# Fitting a minibinder to the ribonuclease P protein

How does a small protein hold a surface that is both greasy and positively charged? This site on the ribonuclease P protein component from the Parcubacteria group combines a β-strand, a patch of helix and several arginines. A partner has to satisfy backbone groups, cover nonpolar side chains and accommodate those charges all at once.

Target sequence: MFKKNNRITTAEFKQLGRPLRVFHTVFFSVRVHKIVGEGKKFAVVVSKKVVPTAVGRNLIKRRLYALLQEYIVSVPPSTAMVVFVKKEAAKASFQELKDSFSIMYGGR

Starting minibinder, 78 residues: MTLLKLIEELKKYTKVPAEDIKAYEKKGNLYIVAAIVYDPNYKDYYVIIVIYKNKIVAFEEYFPETLEEAREYLKELQ

Modelled complex:
């Protein structure tokens, strides 16, 4: 699980401008932003419209934060990444999420 | 699906010059096709990158500051 220093605050989130990159899969999108400072900041966004139960939203967040942690060494400094979860992720296995997420770092 | 068929589908949808399109095959039967696209609403160029494995499995948008940066990015995708 990420420490607080690697989480995007509400204030930081509102100050994010145009992303450098957006990566899309059937399960989620990832917006990548350059930020001030040397840190690496992350958020996972799951709306009630997409996943209606709190238990379901928390499970998806845990899985995606685990994947972000797995690849954190590959993330450049001064970077914020915001993951927006799509409804298809609610029925995906962890391996399906991992396979899709790995394309971002392994397939280019 | 072949790399050539991927390129022809992208040309149909993106309407970009062929010289601003690159295509590569990667390990694991992944096909990568990248193109520079002009968006007249934002008056910007950006790069779209499509990753295929029997179907589109992912795509990326890269937002450079200039057309030259877009072309350098596309060139380095080899």
């Amino acid at each position: 699980m990420f420490k607080k220093n690697n989480r995007i605050t509400t204030a930081e989130f509102k100050q994010l401008g145009r992303p450098l990159r957006v990566f899309h899969t059937v399960f989620f999108s990832v917006r990548v932003h350059k930020i001030v400072g040397e840190g690496k900041k992350f958020a996972v966004v799951v709306s009630k419209k997409v996943v209606p139960t709190a238990v379901g939203r928390n499970l998806i967040k845990r899985r995606l934060y685990a994947l972000l942690q797995e690849y954190i060494v590959s993330v450049p400094p001064s970077t914020a990444m915001v993951v927006f979860v799509k409804k298809e992720a609610a029925k995906a296995s962890f391996q399906e999420l991992k396979d899709s997420f790995s394309i971002m770092y392994g397939g280019r | 699906m072949t790399l050539l068929k991927l390129i022809e589908e992208l040309k149909k949808y993106t309407k970009v010059p062929a010289e601003d399109i690159k295509a590569y095959e990667k390990k694991g039967n992944l096909y990568i096709v990248a193109a520079i696209v002009y968006d007249p609403n934002y008056k910007d160029y950006y790069v779209i990158i499509v990753i295929y494995k029997n179907k589109i499995v992912a795509f990326e948008e890269y937002f450079p500051e200039t057309l030259e940066e877009a072309r350098e990015y596309l060139k380095e995708l080899q």

Every structure and binding effect here is predicted by computation, and none is measured in a laboratory.

The starting binder lays its fourth strand along target residues Leu20 to His24. Each candidate mutates the reference, meaning the best design so far, and is compared with it.

## Strand 4 and the helix beside Arg108

The first candidate combines p.Glu60Leu and p.Glu61Val. Predicted affinity declines sharply from the reference. In the reference, binder Glu60 forms salt bridges with target Arg21 and Arg108 and rests against Phe23. Binder Glu61 pairs its backbone with target Val22 and hydrogen-bonds to His24. The candidate has no reliable bound structure. Replacing acids with hydrocarbons beside arginines is a plausible cause, but the effects of the mutations cannot be separated.

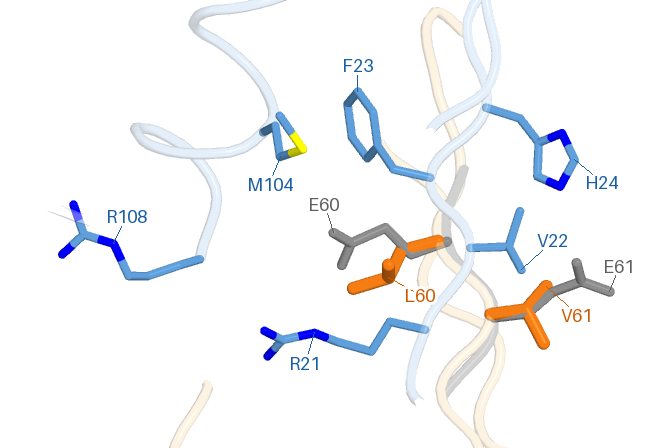
Mutations p.Glu60Leu and p.Glu61Val near target Arg21, Val22, Phe23, His24 and Arg108, with old side chains gray, new ones orange and target residues blue. Only one of the repeated predictions is pictured each time, with dashes for its possible hydrogen bonds; some don't hold up in repeat predictions, and the text doesn't count them.

Should p.Phe63Leu be made, recognition of the target is expected to deteriorate. Binder Phe63, further along strand 4, lies against target Arg18 and Pro19 and shares a backbone hydrogen bond with Leu20. Leucine keeps that bond and touches Arg18 and Leu20 instead. It is still hydrophobic, but probably covers this surface less well than a broad, flat ring.

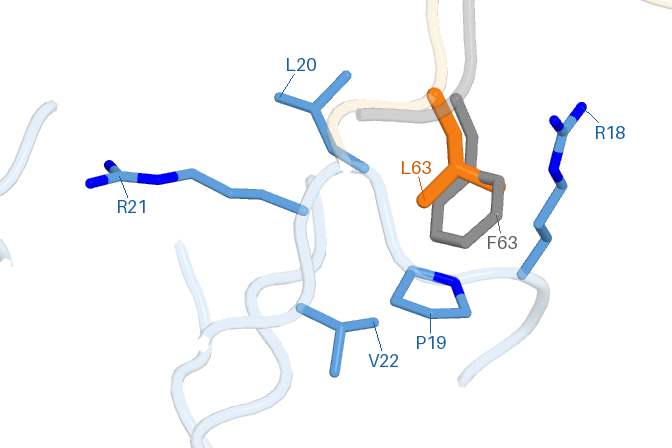
Mutation p.Phe63Leu beside target Arg18, Pro19 and Leu20.

Applied to the reference, p.Tyr73Lys disfavors binding in the prediction. Tyr73, on the binder's second helix, hydrogen-bonds to target Arg108, whereas lysine finds no lasting partner. Binder Lys26 also loses both its packing and its backbone-directed hydrogen bond with Arg108. Trading a hydrogen-bond acceptor for a positive charge seems to loosen the hold on this arginine.

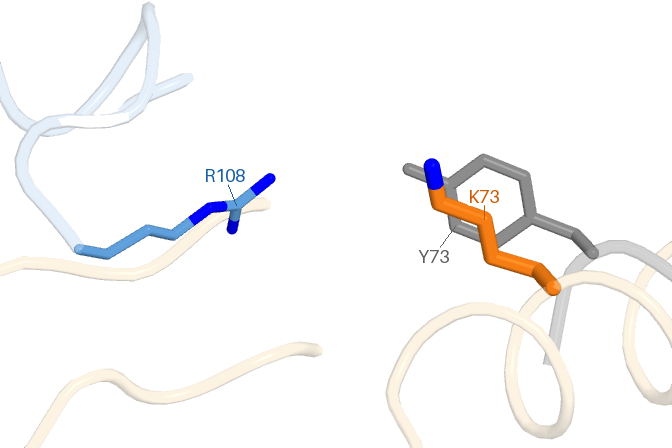
Mutation p.Tyr73Lys with target Arg108.

Together, p.Glu61Pro and p.Leu77Met make for a much worse predicted binder. Glu61 belongs to the strand pairing, while Leu77, near the binder's C-terminus, only grazes target Arg108. No dependable complex emerges. Proline is the likelier culprit because it lacks a backbone NH, though this pair alone cannot establish that.

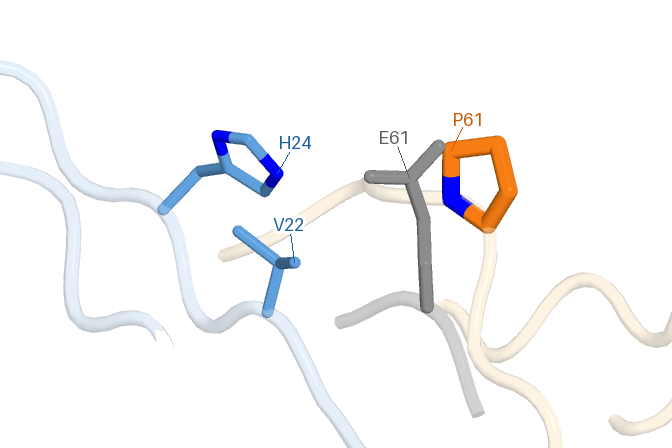
Mutation p.Glu61Pro, laid onto the earlier design's pose, near target Val22 and His24.

## Side chains and backbone along the strand pairing

With p.Glu60Asp and p.Phe63Ile, computed affinity decreases steeply. The binding geometry again becomes uncertain, so the new contacts are unknown. Aspartate keeps the charge of Glu60 but may be too short to bridge target Arg21 and Arg108, while isoleucine removes the ring that covers Arg18 and Pro19. Either or both could be responsible.

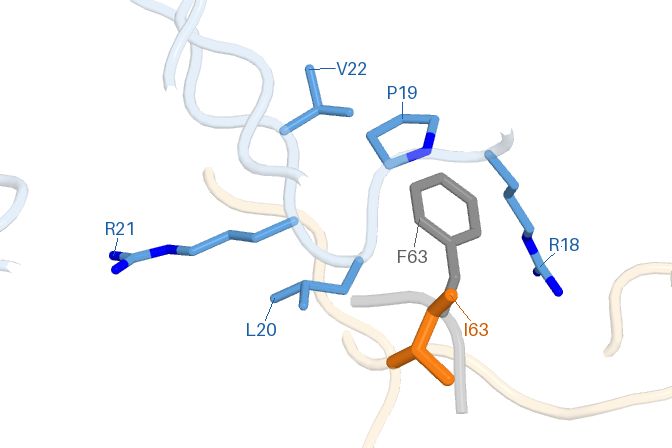
Mutation p.Phe63Ile beside target Arg18, Pro19 and Leu20.

For p.Phe63Trp, predicted affinity shows little departure from the reference, which stays in place. Tryptophan keeps the backbone bond to target Leu20 and contacts Arg18 and Leu20, while binder Glu61 loses its hydrogen bond to His24. Leucine touches the same residues yet fares worse, so the loss of Pro19 cannot by itself explain the leucine result. A large aromatic face may be what matters.

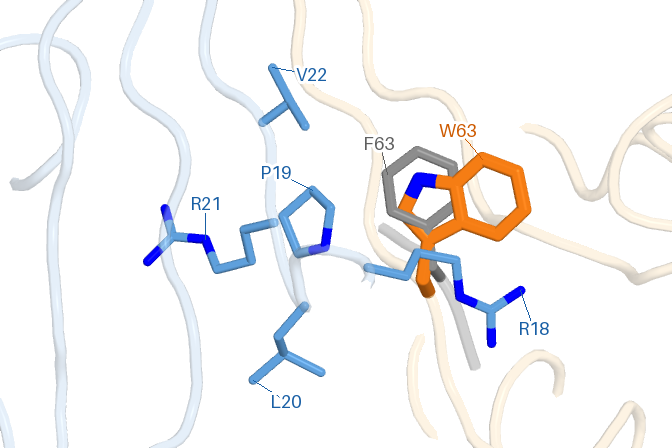
Mutation p.Phe63Trp beside target Arg18, Pro19 and Leu20.

If p.Ala58Asn is introduced, modelled recognition deteriorates severely. The methyl group of binder Ala58 sits against target Phe23 and the helix residue Ile103. Asparagine touches Phe23 and Thr25 instead, and binder Ile51 and Val57 lose Ile103 as well. The larger, polar side chain apparently pries apart a snug hydrophobic cluster.

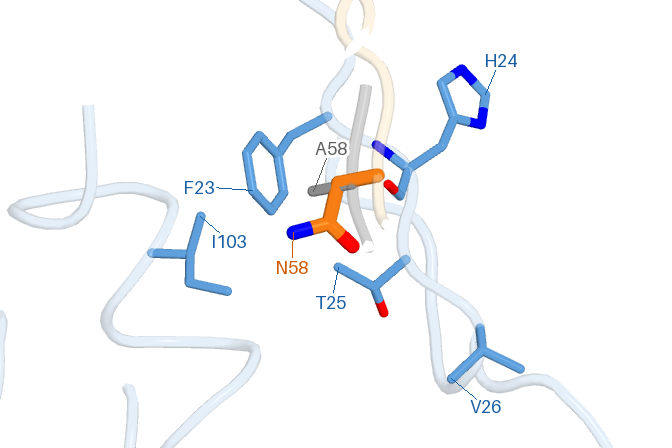
Mutation p.Ala58Asn among target Phe23, Thr25 and Ile103.

On its own, p.Glu61Pro is predicted to strongly disfavor binding. No credible bound arrangement replaces the contacts of Glu61 with target Val22 and His24. Proline is therefore sufficient for a loss like that seen alongside p.Leu77Met. It cannot donate a backbone hydrogen bond and fits poorly within a strand, so it probably breaks the pairing.

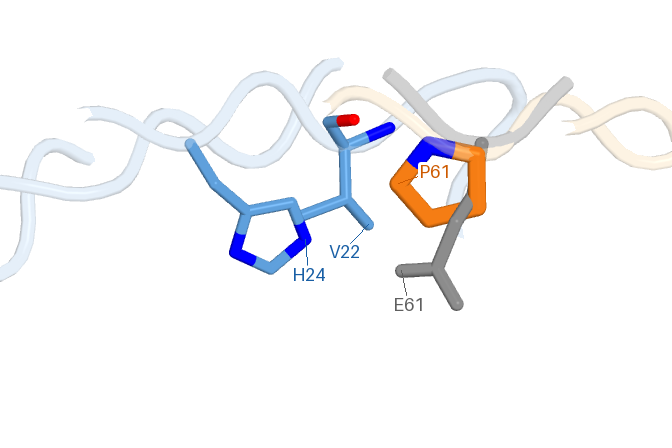
Mutation p.Glu61Pro, laid onto the earlier design's pose, with target Val22 and His24.

## The binder's outer loop and first helix

Against the target, p.Tyr42His makes for a better predicted binder, and this candidate becomes the reference. Neither tyrosine nor histidine at this binder loop position holds a steady contact with the target here, so the contacts leave the gain unexplained.

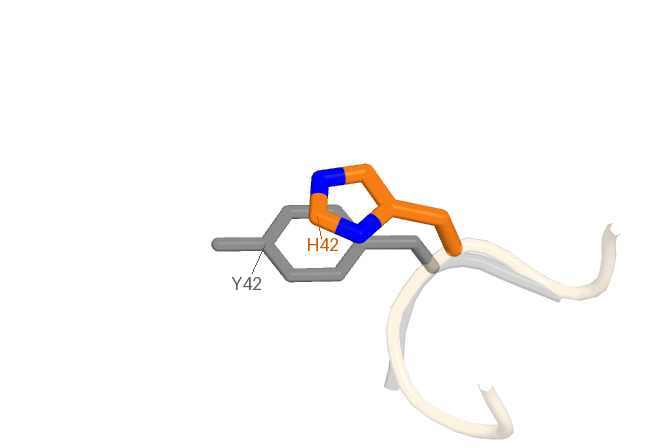
Mutation p.Tyr42His, with no target residue close enough to be drawn.

When p.Lys5Glu is combined with the reversal p.His42Tyr, affinity is expected to stay roughly put. Neither binder position 5, in the first helix, nor position 42 engages the target steadily before or after, although binder Leu30 loses contact with target Gly107. Glu5 might offset the loss of histidine, or the advantage of histidine might be fragile. The reference keeps Lys5 and His42.

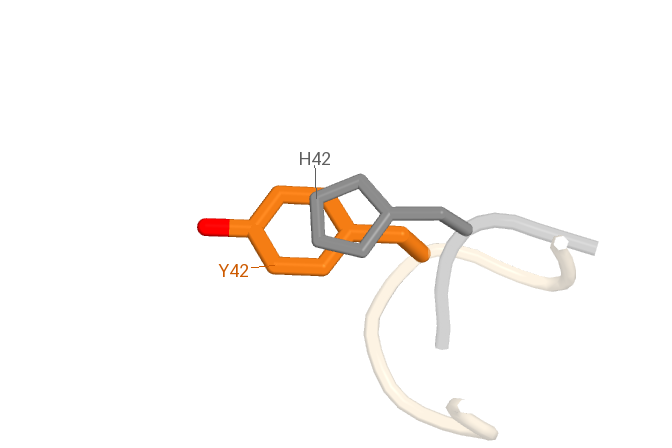
Mutation p.His42Tyr, with no target residue near enough to appear.

## Around target Ile103 and Arg108

The pair p.Ile51Val and p.Phe63Leu brings a predicted decline from the reference. Valine in the binder's third strand still reaches target Ile103. In this reference Phe63 covers target Arg18, Pro19 and Leu20, and leucine gives up the Leu20 packing while keeping the backbone bond. Binder Lys26, Leu30 and Glu60 also lose their packing with target Arg108, Gly107 and Phe23, respectively. The result agrees with the earlier leucine candidate and leaves the effect of valine unresolved.

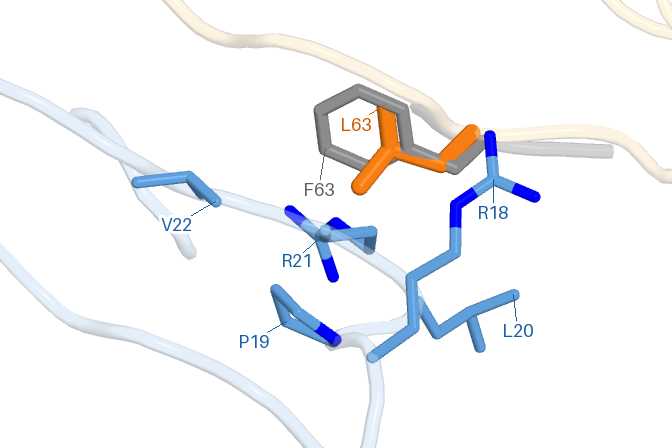
Mutation p.Phe63Leu with target Arg18, Pro19 and Leu20.

Should p.Ile49Val and p.Glu61Met be made, modelled recognition continues essentially unaltered, and neither is adopted. Shortening Ile49 in strand 3 removes a faint contact with target Arg108. Methionine drops the hydrogen bond to target His24 but preserves the backbone bond to Val22. Binder Glu60 slips off target Phe23, and Phe63 off Pro19. Set beside the proline result, this suggests that position 61 matters more for its backbone than for its acid group.

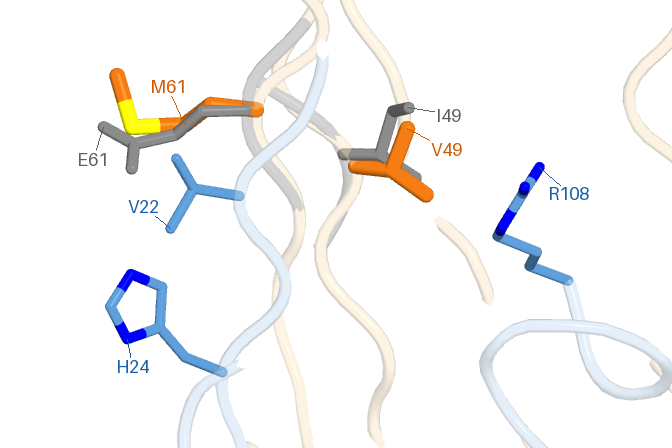
Mutations p.Glu61Met and p.Ile49Val with target Val22, His24 and Arg108.

Applied together, p.Leu77Met and p.Gln78Tyr disfavor binding in the model. The original residues at the binder's tail only brush target Arg108, and their replacements make no persistent contact. Such light contacts hardly account for the decline, and neither mutation can be singled out.

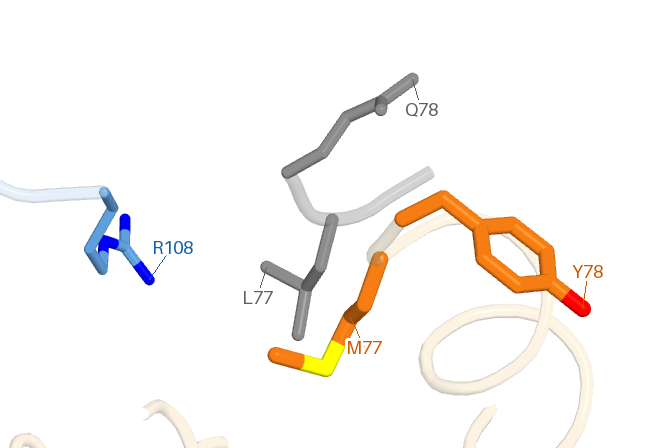
Mutations p.Leu77Met and p.Gln78Tyr with target Arg108.

## Strand 4 and its surroundings

The combination of p.Ala35Gly and p.Tyr62Phe makes for a better binder by prediction, and both enter the reference. Position 35, in the binder's second strand, has no steady target contact in either form. Binder residue 62 leans on target Leu20 with or without its hydroxyl, while Glu60 loses its packing on Phe23. A less polar ring may suit the leucine, but the contacts show no clear gain and the credit belongs to the pair.

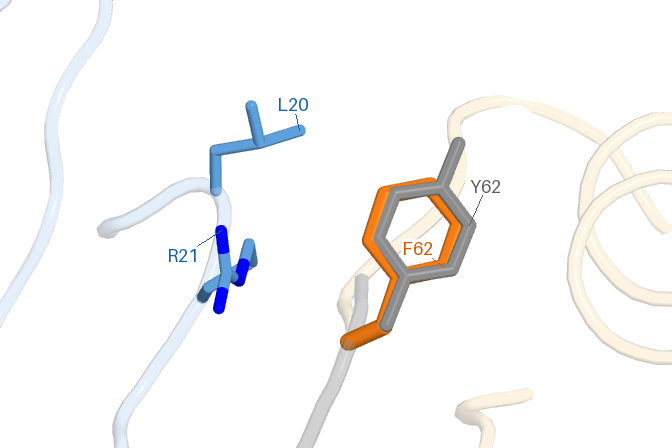
Mutation p.Tyr62Phe beside target Leu20 and Arg21.

With p.Phe59Lys, affinity is predicted to increase, and the mutation is carried forward. Like phenylalanine, lysine at this strand 4 position lies against target His24 and shares a backbone hydrogen bond with it. The unchanged contacts do not explain the gain. Possibly the lysine's methylene chain supplies enough packing while its charged tip is more comfortable in water than a ring.

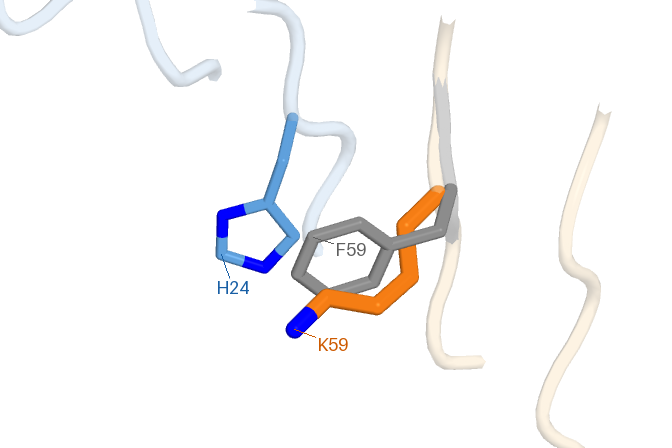
Mutation p.Phe59Lys next to target His24.

For p.Ile56Arg, computed affinity falls far below the reference. Ile56, in the binder loop leading into strand 4, has no steady target contact. Arginine reaches target Glu96 and Asp99, which looks attractive, but it lies against them without forming a salt bridge. It may disturb the loop or the neighboring cluster around target Ile103. New contacts, even between opposite charges, need not improve a design.

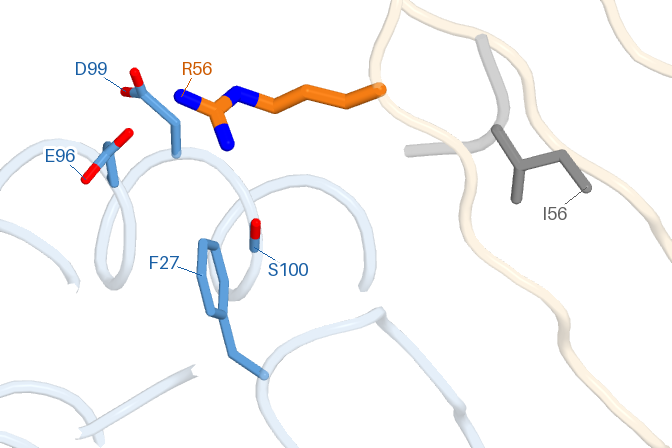
Mutation p.Ile56Arg, with the old binder laid onto the new pose, near target Phe27, Glu96, Asp99 and Ser100.

## What this target asks of a binder

The best design carries p.Ala35Gly, p.Tyr42His, p.Phe59Lys and p.Tyr62Phe. It is predicted to bind far better than the starting design, with a confidently modelled interface in which binder His42 now rests against target Arg18.

Final sequence: MTLLKLIEELKKYTKVPAEDIKAYEKKGNLYIVAGIVYDPNHKDYYVIIVIYKNKIVAKEEFFPETLEEAREYLKELQ

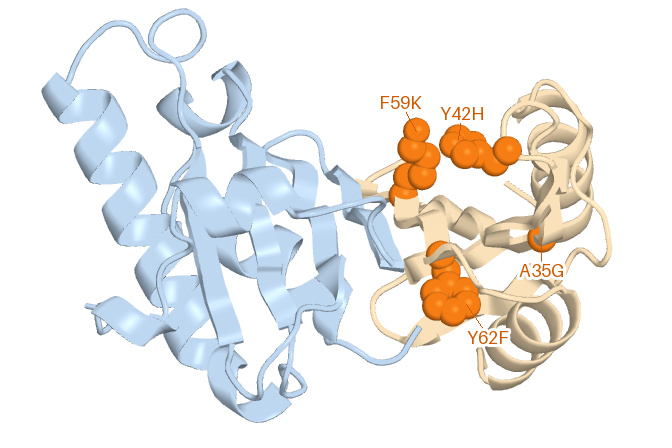
The whole final complex, with the target pale blue, the binder pale orange and side chains that differ from the start as orange spheres.

The predictions favor an unbroken binder strand whose backbone at positions 59, 61 and 63 pairs with target His24, Val22 and Leu20. Lysine is preferred to phenylalanine at 59, and 61 appears to accept methionine as well as glutamate. Position 63 does best with a large aromatic residue, and Phe62 adds cover on Leu20. Small, nonpolar Ala58 fits against target Phe23 and Ile103, with Ile51 and Val57 completing that cluster.

The target's arginines are met by acids and hydrogen-bond acceptors on the binder: Asp44 at Arg18, Glu60 at Arg21 and Arg108, and Tyr73 at Arg108. Keeping Glu60 is prudent, although it is only ever changed together with another residue. The evidence for His42 and Gly35 is less clear.

The predictions argue against proline in the paired strand, asparagine at 58, leucine at 63, lysine at 73, arginine at 56, and the methionine and tyrosine pair at the tail. They favor refining the residues around the strand pairing while preserving its backbone bonds, its hydrophobic cluster and its partners for the arginines.